The target is an aminotransferase class I/II-fold pyridoxal phosphate-dependent enzyme from Paraburkholderia nemoris, possibly a single domain of it. The site spans its N-terminal helices and a neighbouring surface of strands, loops and further helices. The binder is a 70-residue minibinder, and all mutations are made in it. Every structure and effect described here is computed, and none has been confirmed by experiment.

Target sequence: MAPGTLSQEIVVNLLKHGIDEHVARVRRRYQERRDAMLNALQAHLHPYATWNAPEGGFFVWVKLSVPIDARELLDKAIENGVAYVPGSEFHHDAHASSSLRLSFSSADPQLMAEAIRRLADTIAAAIKNTISD

Starting binder sequence: SDDGIVWLGMGPIEEELKELIKQMSLSQLKETLVEAKETKKKLKKLEKRQFVQGIIDSAKYQIKKKEKQQ

The predicted pose of the binder on its target:
Amino acid sequence: MAPGTLSQEIVVNLLKHGIDEHVARVRRRYQERRDAMLNALQAHLHPYATWNAPEGGFFVWVKLSVPIDARELLDKAIENGVAYVPGSEFHHDAHASSSLRLSFSSADPQLMAEAIRRLADTIAAAIKNTISD
Amino acid sequence: SDDGIVWLGMGPIEEELKELIKQMSLSQLKETLVEAKETKKKLKKLEKRQFVQGIIDSAKYQIKKKEKQQ
Repeated sequence: MAPGTLSQEIVVNLLKHGIDEHVARVRRRYQERRDAMLNALQAHLHPYATWNAPEGGFFVWVKLSVPIDARELLDKAIENGVAYVPGSEFHHDAHASSSLRLSFSSADPQLMAEAIRRLADTIAAAIKNTISD
Repeated sequence: SDDGIVWLGMGPIEEELKELIKQMSLSQLKETLVEAKETKKKLKKLEKRQFVQGIIDSAKYQIKKKEKQQ
């Protein structure tokens, strides 16, 4: 039996029968990470962006305070050691272009806080370049 | 590989599940992606939809990675 075949069967079975159990595990593991992300956002992104604390779920939607295209900004963010999903991946209107989706599942709390700081630096630099023009 | 890049974009996914998805072939990933998208369409609760989005995100990432290796 090839390793990928068993892996596929496990994931497909999870999709059909195991979502509730896995959602409960993910929820428990990510409670501390949610708080860590919200704290880091408040500490570092507050001047450059807004967001709503999620009532449920695993993502935070962030809206940049200036009309910077989050998809174009992504290359600079990656150069600084952080990556996100631009909002334009989900919507094609002008508000989506300056939005981004963050997940608090990707890293432990300290690494996540550092990533948020790198993201803030990336946004701050982009704002300075926009003002200079 | 992510050389010092912290991914804040991947949906909620257990590390064990991420590893299972990584072991799939390109065709298995594409089949699993179809199944995950169909499952998400049937789900109404936000947390369930977002959990399945994590599987979708991970499968898409692995598909792009394997296609680059061709």

If E15→P/Q23→Y is introduced, binding is predicted to stay about the same. Binder P15 meets target R29, where the glutamate had no stable partner, while Y23 gives up the glutamine's hydrogen bond to target S7. A gain and a loss may cancel, and the starting design remains the running best.

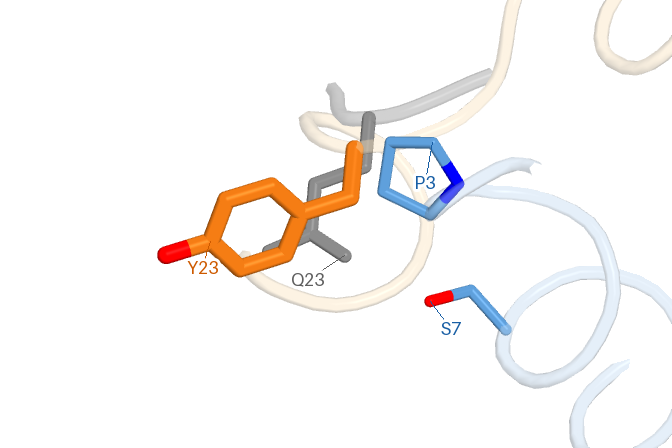
Q23→Y near target P3 and S7, with the old side chain in gray, the new one in orange and target residues in blue. The close-ups each come from a single predicted structure, whose polar contacts are dashed; only those that persist from model to model count as bonds in the text.

Relative to the running best, P12→I is predicted to disfavor complex formation. The proline, in the binder's N-terminal loop, lies against target F58 and F59, whereas isoleucine contacts target Y30 and S105 instead. Leaving the aromatic rings plausibly costs more than the new contacts return, and proline stays.

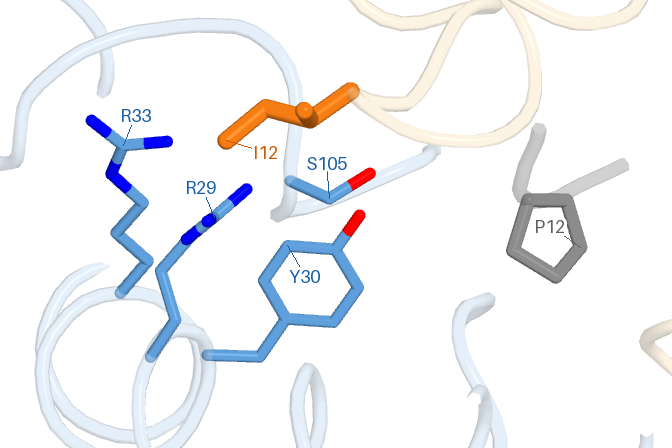
P12→I with target Y30, R33 and S105, the old binder laid onto the new pose.

After W7→E/Q50→E, the predicted affinity is higher, and this design becomes the running best. Binder E7 retains the contact with target A83 and adds a backbone hydrogen bond to target S106. In the binder's third helix, E50 loses target G57 but still hydrogen-bonds to the backbone of target F58. This comparison alone cannot divide the credit.

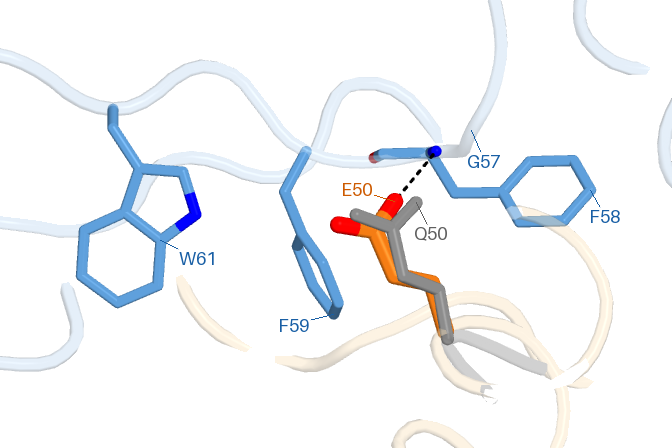
Q50→E beside target G57, F58, F59 and W61.

The P12→T/E31→A variant is expected to bind far less strongly and is discarded. Threonine keeps target F58 and F59 but loses V26 and Y30, which the proline also touches in the running best. In the binder's second helix, alanine cannot make the hydrogen bond from E31 to target Q8. Either loss could matter.

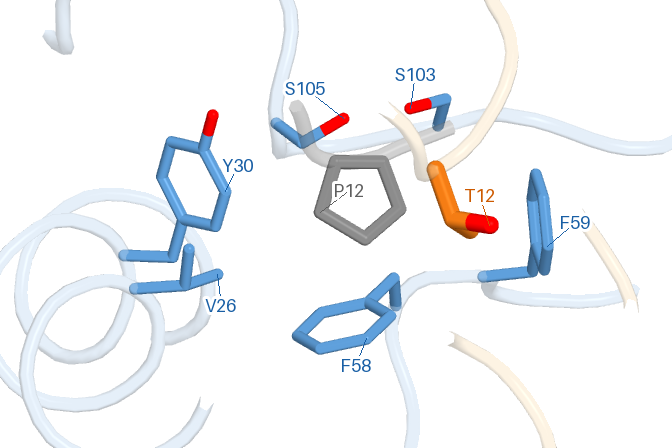
P12→T among target V26, Y30, F58 and F59.

The binder next receives G4→N/L20→A. The predicted outcome is essentially no change, and neither is kept. Binder N4 preserves the backbone hydrogen bond to target R118. In the first helix, A20 still touches target S7 but no longer reaches I10 or V11, so the leucine's hydrophobic contacts appear dispensable, at least in this pairing.

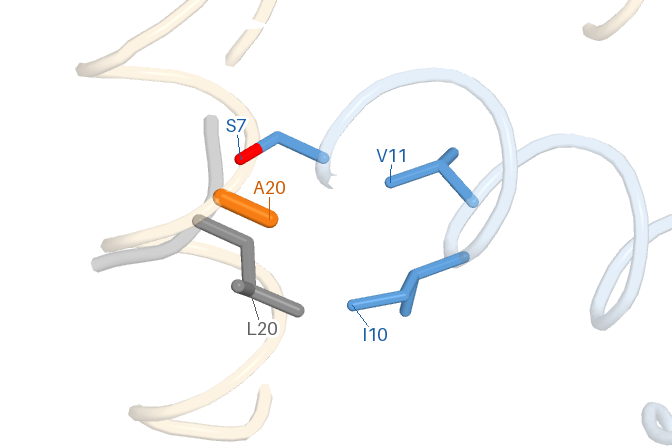
L20→A facing target S7, I10 and V11.

If L8→N/E31→D is introduced, the predicted verdict is severe impairment, and the pair is rejected. Binder L8 nestles against target V82, L102 and A115 while its backbone pairs with target A83 and S103. Asparagine holds none of this, as might be expected of a polar group at a hydrophobic site. The shorter D31 also loses the hydrogen bond to target Q8, so the blame may be shared.

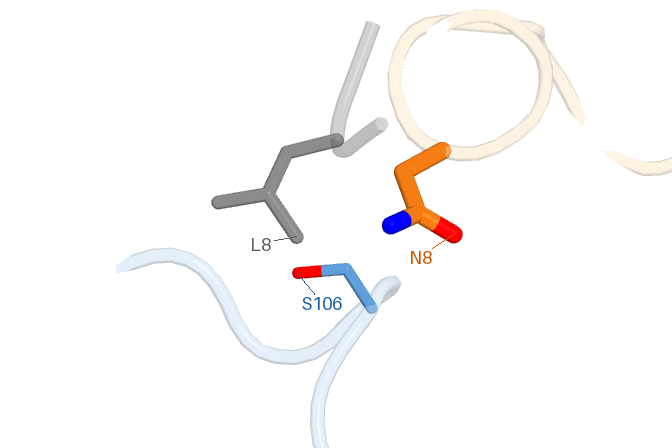
L8→N with target S106, the old binder laid onto the new pose.

Compared with the running best, E7→G/F51→M seems, in the prediction, to disfavor association and is dropped. Glycine keeps the backbone bond to target S106 but loses target A83. Methionine retains target H22, V23 and V26 and gains F58, yet gives up L14 and I19. A broad, rigid ring may cover this helical surface better.

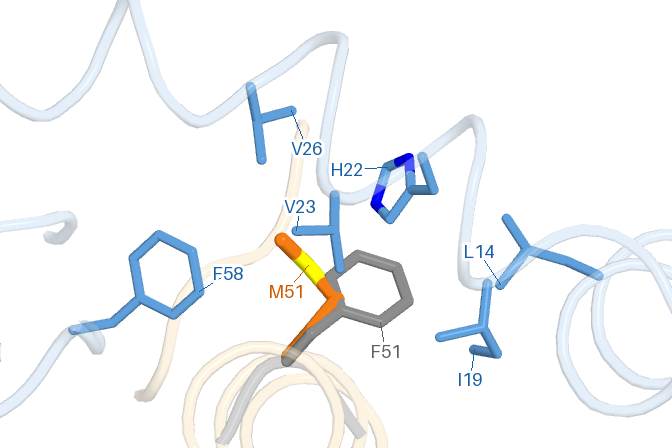
F51→M among target L14, I19, H22, V23, V26 and F58.

With P12→M/E35→I, the modelled affinity is lower, so the running best stands. Binder M12 exchanges target F59 for S105, and I35 keeps target V12 but loses L15. Every design replacing P12 has fared worse, which suggests that the proline's shape or rigidity suits this loop, although only isoleucine is tested alone.

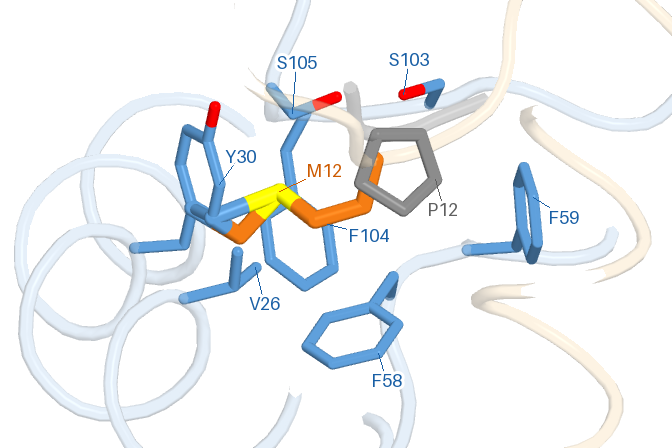
P12→M among target V26, Y30, F58, F59 and S105.

The E15→P variant is predicted to bind more strongly and becomes the running best. The proline again rests against target R29, where glutamate made no lasting contact. Proline is often well suited to the start of a helix, so it may also steady the junction between the binder's loop and first helix.

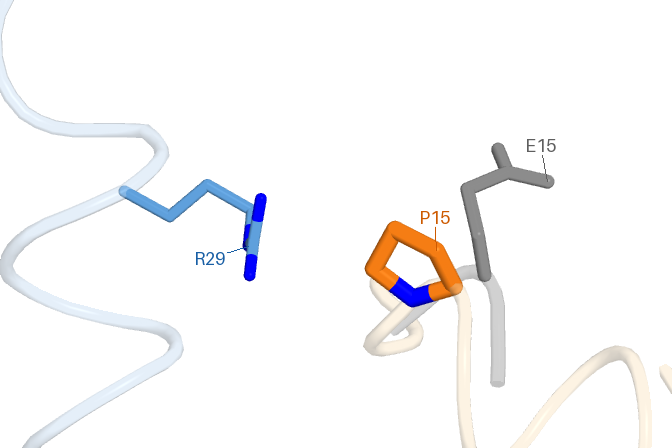
E15→P beside target R29.

An earlier mutation is reversed on its own: E50→Q. The computed outcome is a decline, and glutamate is retained. Glutamine regains target G57 but hydrogen-bonds only to the backbone of target F58, whereas glutamate now engages that of F59 too. A carboxylate can accept bonds from neighbouring backbone NH groups, which probably explains the preference.

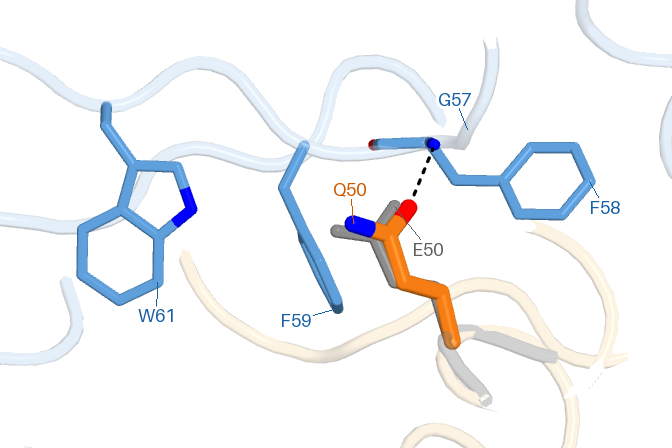
E50→Q beside target G57, F58, F59 and W61.

Introducing M10→H/M24→L impairs predicted binding, and neither is adopted. Histidine preserves the backbone bonds to target S103 and S106. Leucine, between the binder's first and second helices, keeps target S7 and Q8 but loses V11, as does binder L17. Poorer coverage of the target's first helix is one possible cause.

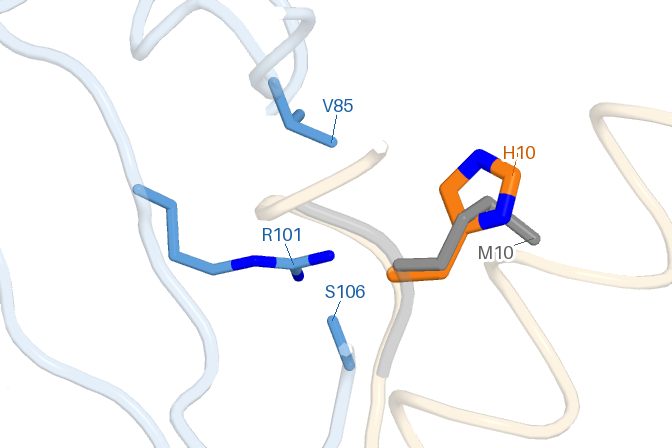
M10→H near target V85, R101 and S106.

Relative to the running best, E35→V is predicted to leave complex formation essentially unaffected and is not kept. Valine touches target L15 just as glutamate does, suggesting that this contact needs no charge.

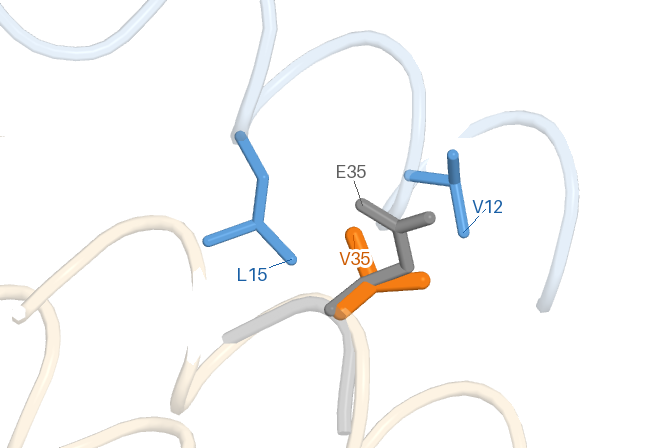
E35→V facing target V12 and L15.

After E7→N, the expected affinity is about the same, and glutamate stays. Asparagine maintains the contact with target A83 and restores the backbone bond to target S106, which the running best lacks. A negative charge therefore seems unnecessary here.

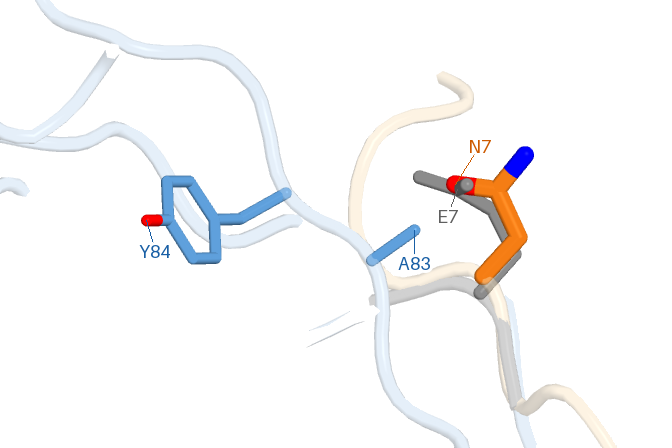
E7→N beside target A83 and Y84.

The M10→Y/E31→L variant is predicted to bind less strongly and is set aside. Tyrosine keeps the backbone bond to target S103 but not to S106, and leucine cannot hydrogen-bond to target Q8. Each design replacing binder E31 loses that bond and ranks lower, though always alongside another mutation.

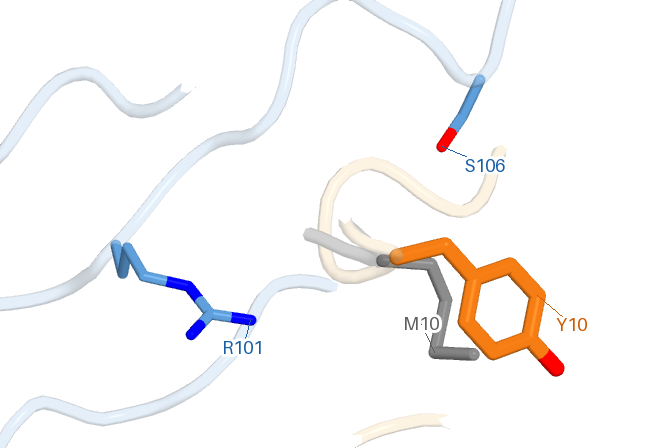
M10→Y near target R101 and S106.

The next change is V6→N/Q53→S. The modelled outcome is a decline, and the running best is unchanged. Binder N6 keeps the backbone pairing with target G81 and A83 and adds a hydrogen bond to G81, while S53 still touches target F59. The contacts do not explain the result, though placing an amide against target A115 may carry a desolvation cost.

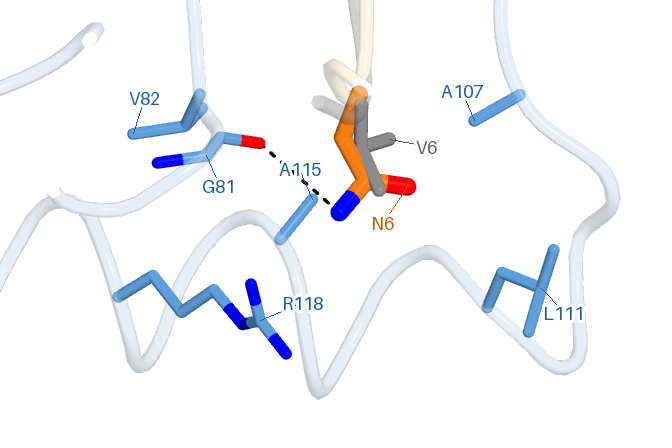
V6→N among target G81, V82, L111 and A115.

If I13→W/L20→M is introduced, predicted binding is impaired, and the pair is not carried forward. Methionine reproduces the leucine's contacts with target S7, I10 and V11. Tryptophan newly reaches target V26, F58, F59 and S105, but binder P12 loses target F58 and binder M10 its bond to target S106. The bulky ring may displace its neighbours.

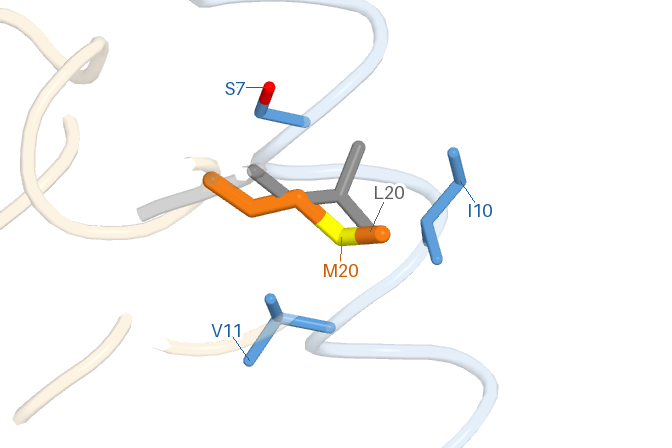
L20→M facing target S7, I10 and V11.

Against the running best, Q23→Y/E35→V is predicted to favor complex formation and becomes the new running best. Tyrosine loses the hydrogen bond to target S7, and valine only grazes target V12 and L15, while binder Q28 gains a backbone bond to target Q8. Since E35→V alone is neutral and brings that same bond, the tyrosine or the combination seems responsible, for reasons the contacts leave unclear.

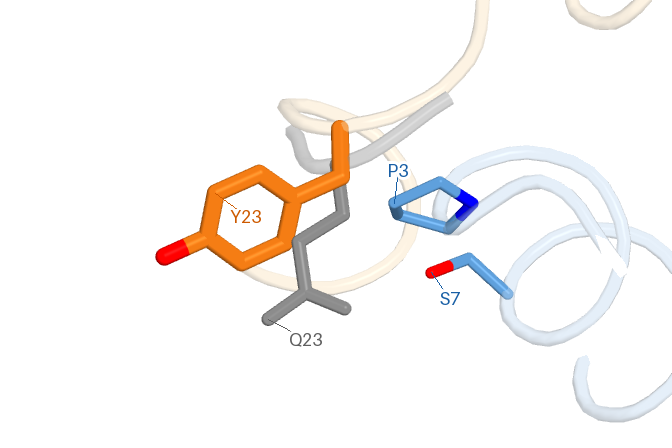
Q23→Y near target P3 and S7.

After G4→L/Q28→N, the computed affinity is lower, and both are rejected. Binder L4 loses the backbone bond to target R118, which glycine and asparagine each support. The shorter N28 still hydrogen-bonds to target T5 and now to the backbone of target G4, but loses the backbone bond to target Q8. Either position could be responsible.

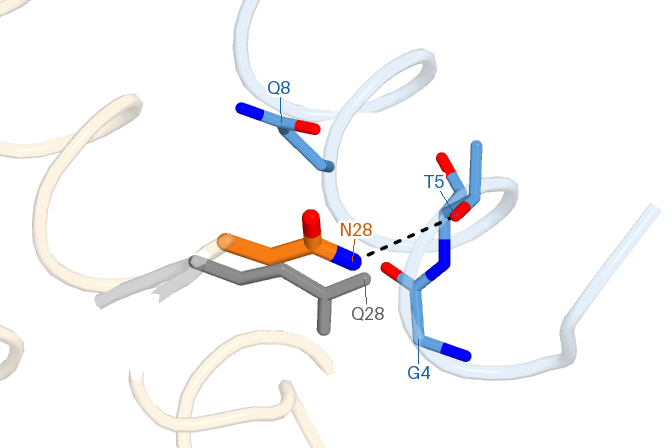
Q28→N beside target G4, T5 and Q8.

The best design overall thus carries W7→E/E15→P/Q23→Y/E35→V/Q50→E. It is predicted to bind far better than the starting design, with a confidently modelled interface.

Final binder sequence: SDDGIVELGMGPIEPELKELIKYMSLSQLKETLVVAKETKKKLKKLEKREFVQGIIDSAKYQIKKKEKQQ

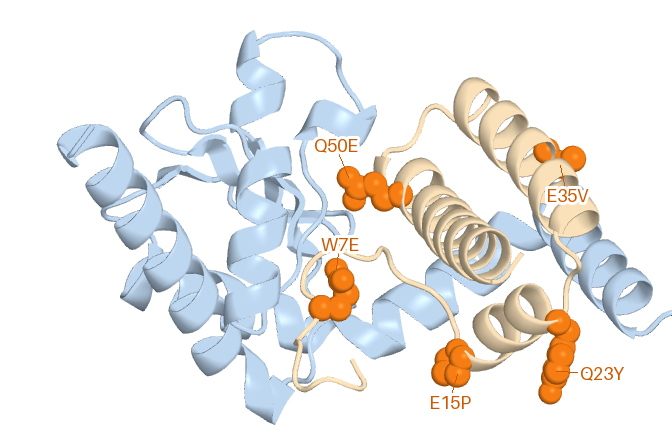
The final complex, with the target in pale blue, the binder in pale orange and side chains that differ from the start as orange spheres.

For this target, the predictions favor an extended binder loop whose backbone pairs with target G81, A83 and S103, with valine at binder position 6 and leucine at 8 filling the hydrophobic surface around target V82, L102 and A115. They favor proline at binder position 12, against target F58 and F59, and at 15, against target R29. In the binder's helices, glutamate at 50 suits the backbone of target F58 and F59. The evidence for phenylalanine at 51, across target L14 to V26, and for Q28 and E31, bonded to target Q8, is less direct because it comes from paired mutations. Binder positions 7, 20 and 35 appear more tolerant, and Y23 is favored together with V35. The changes to avoid, on these predictions, are replacing binder P12, putting polar side chains at 6 or 8, adding bulk at 13, placing rings at 10 and giving up the hydrogen bond at 31.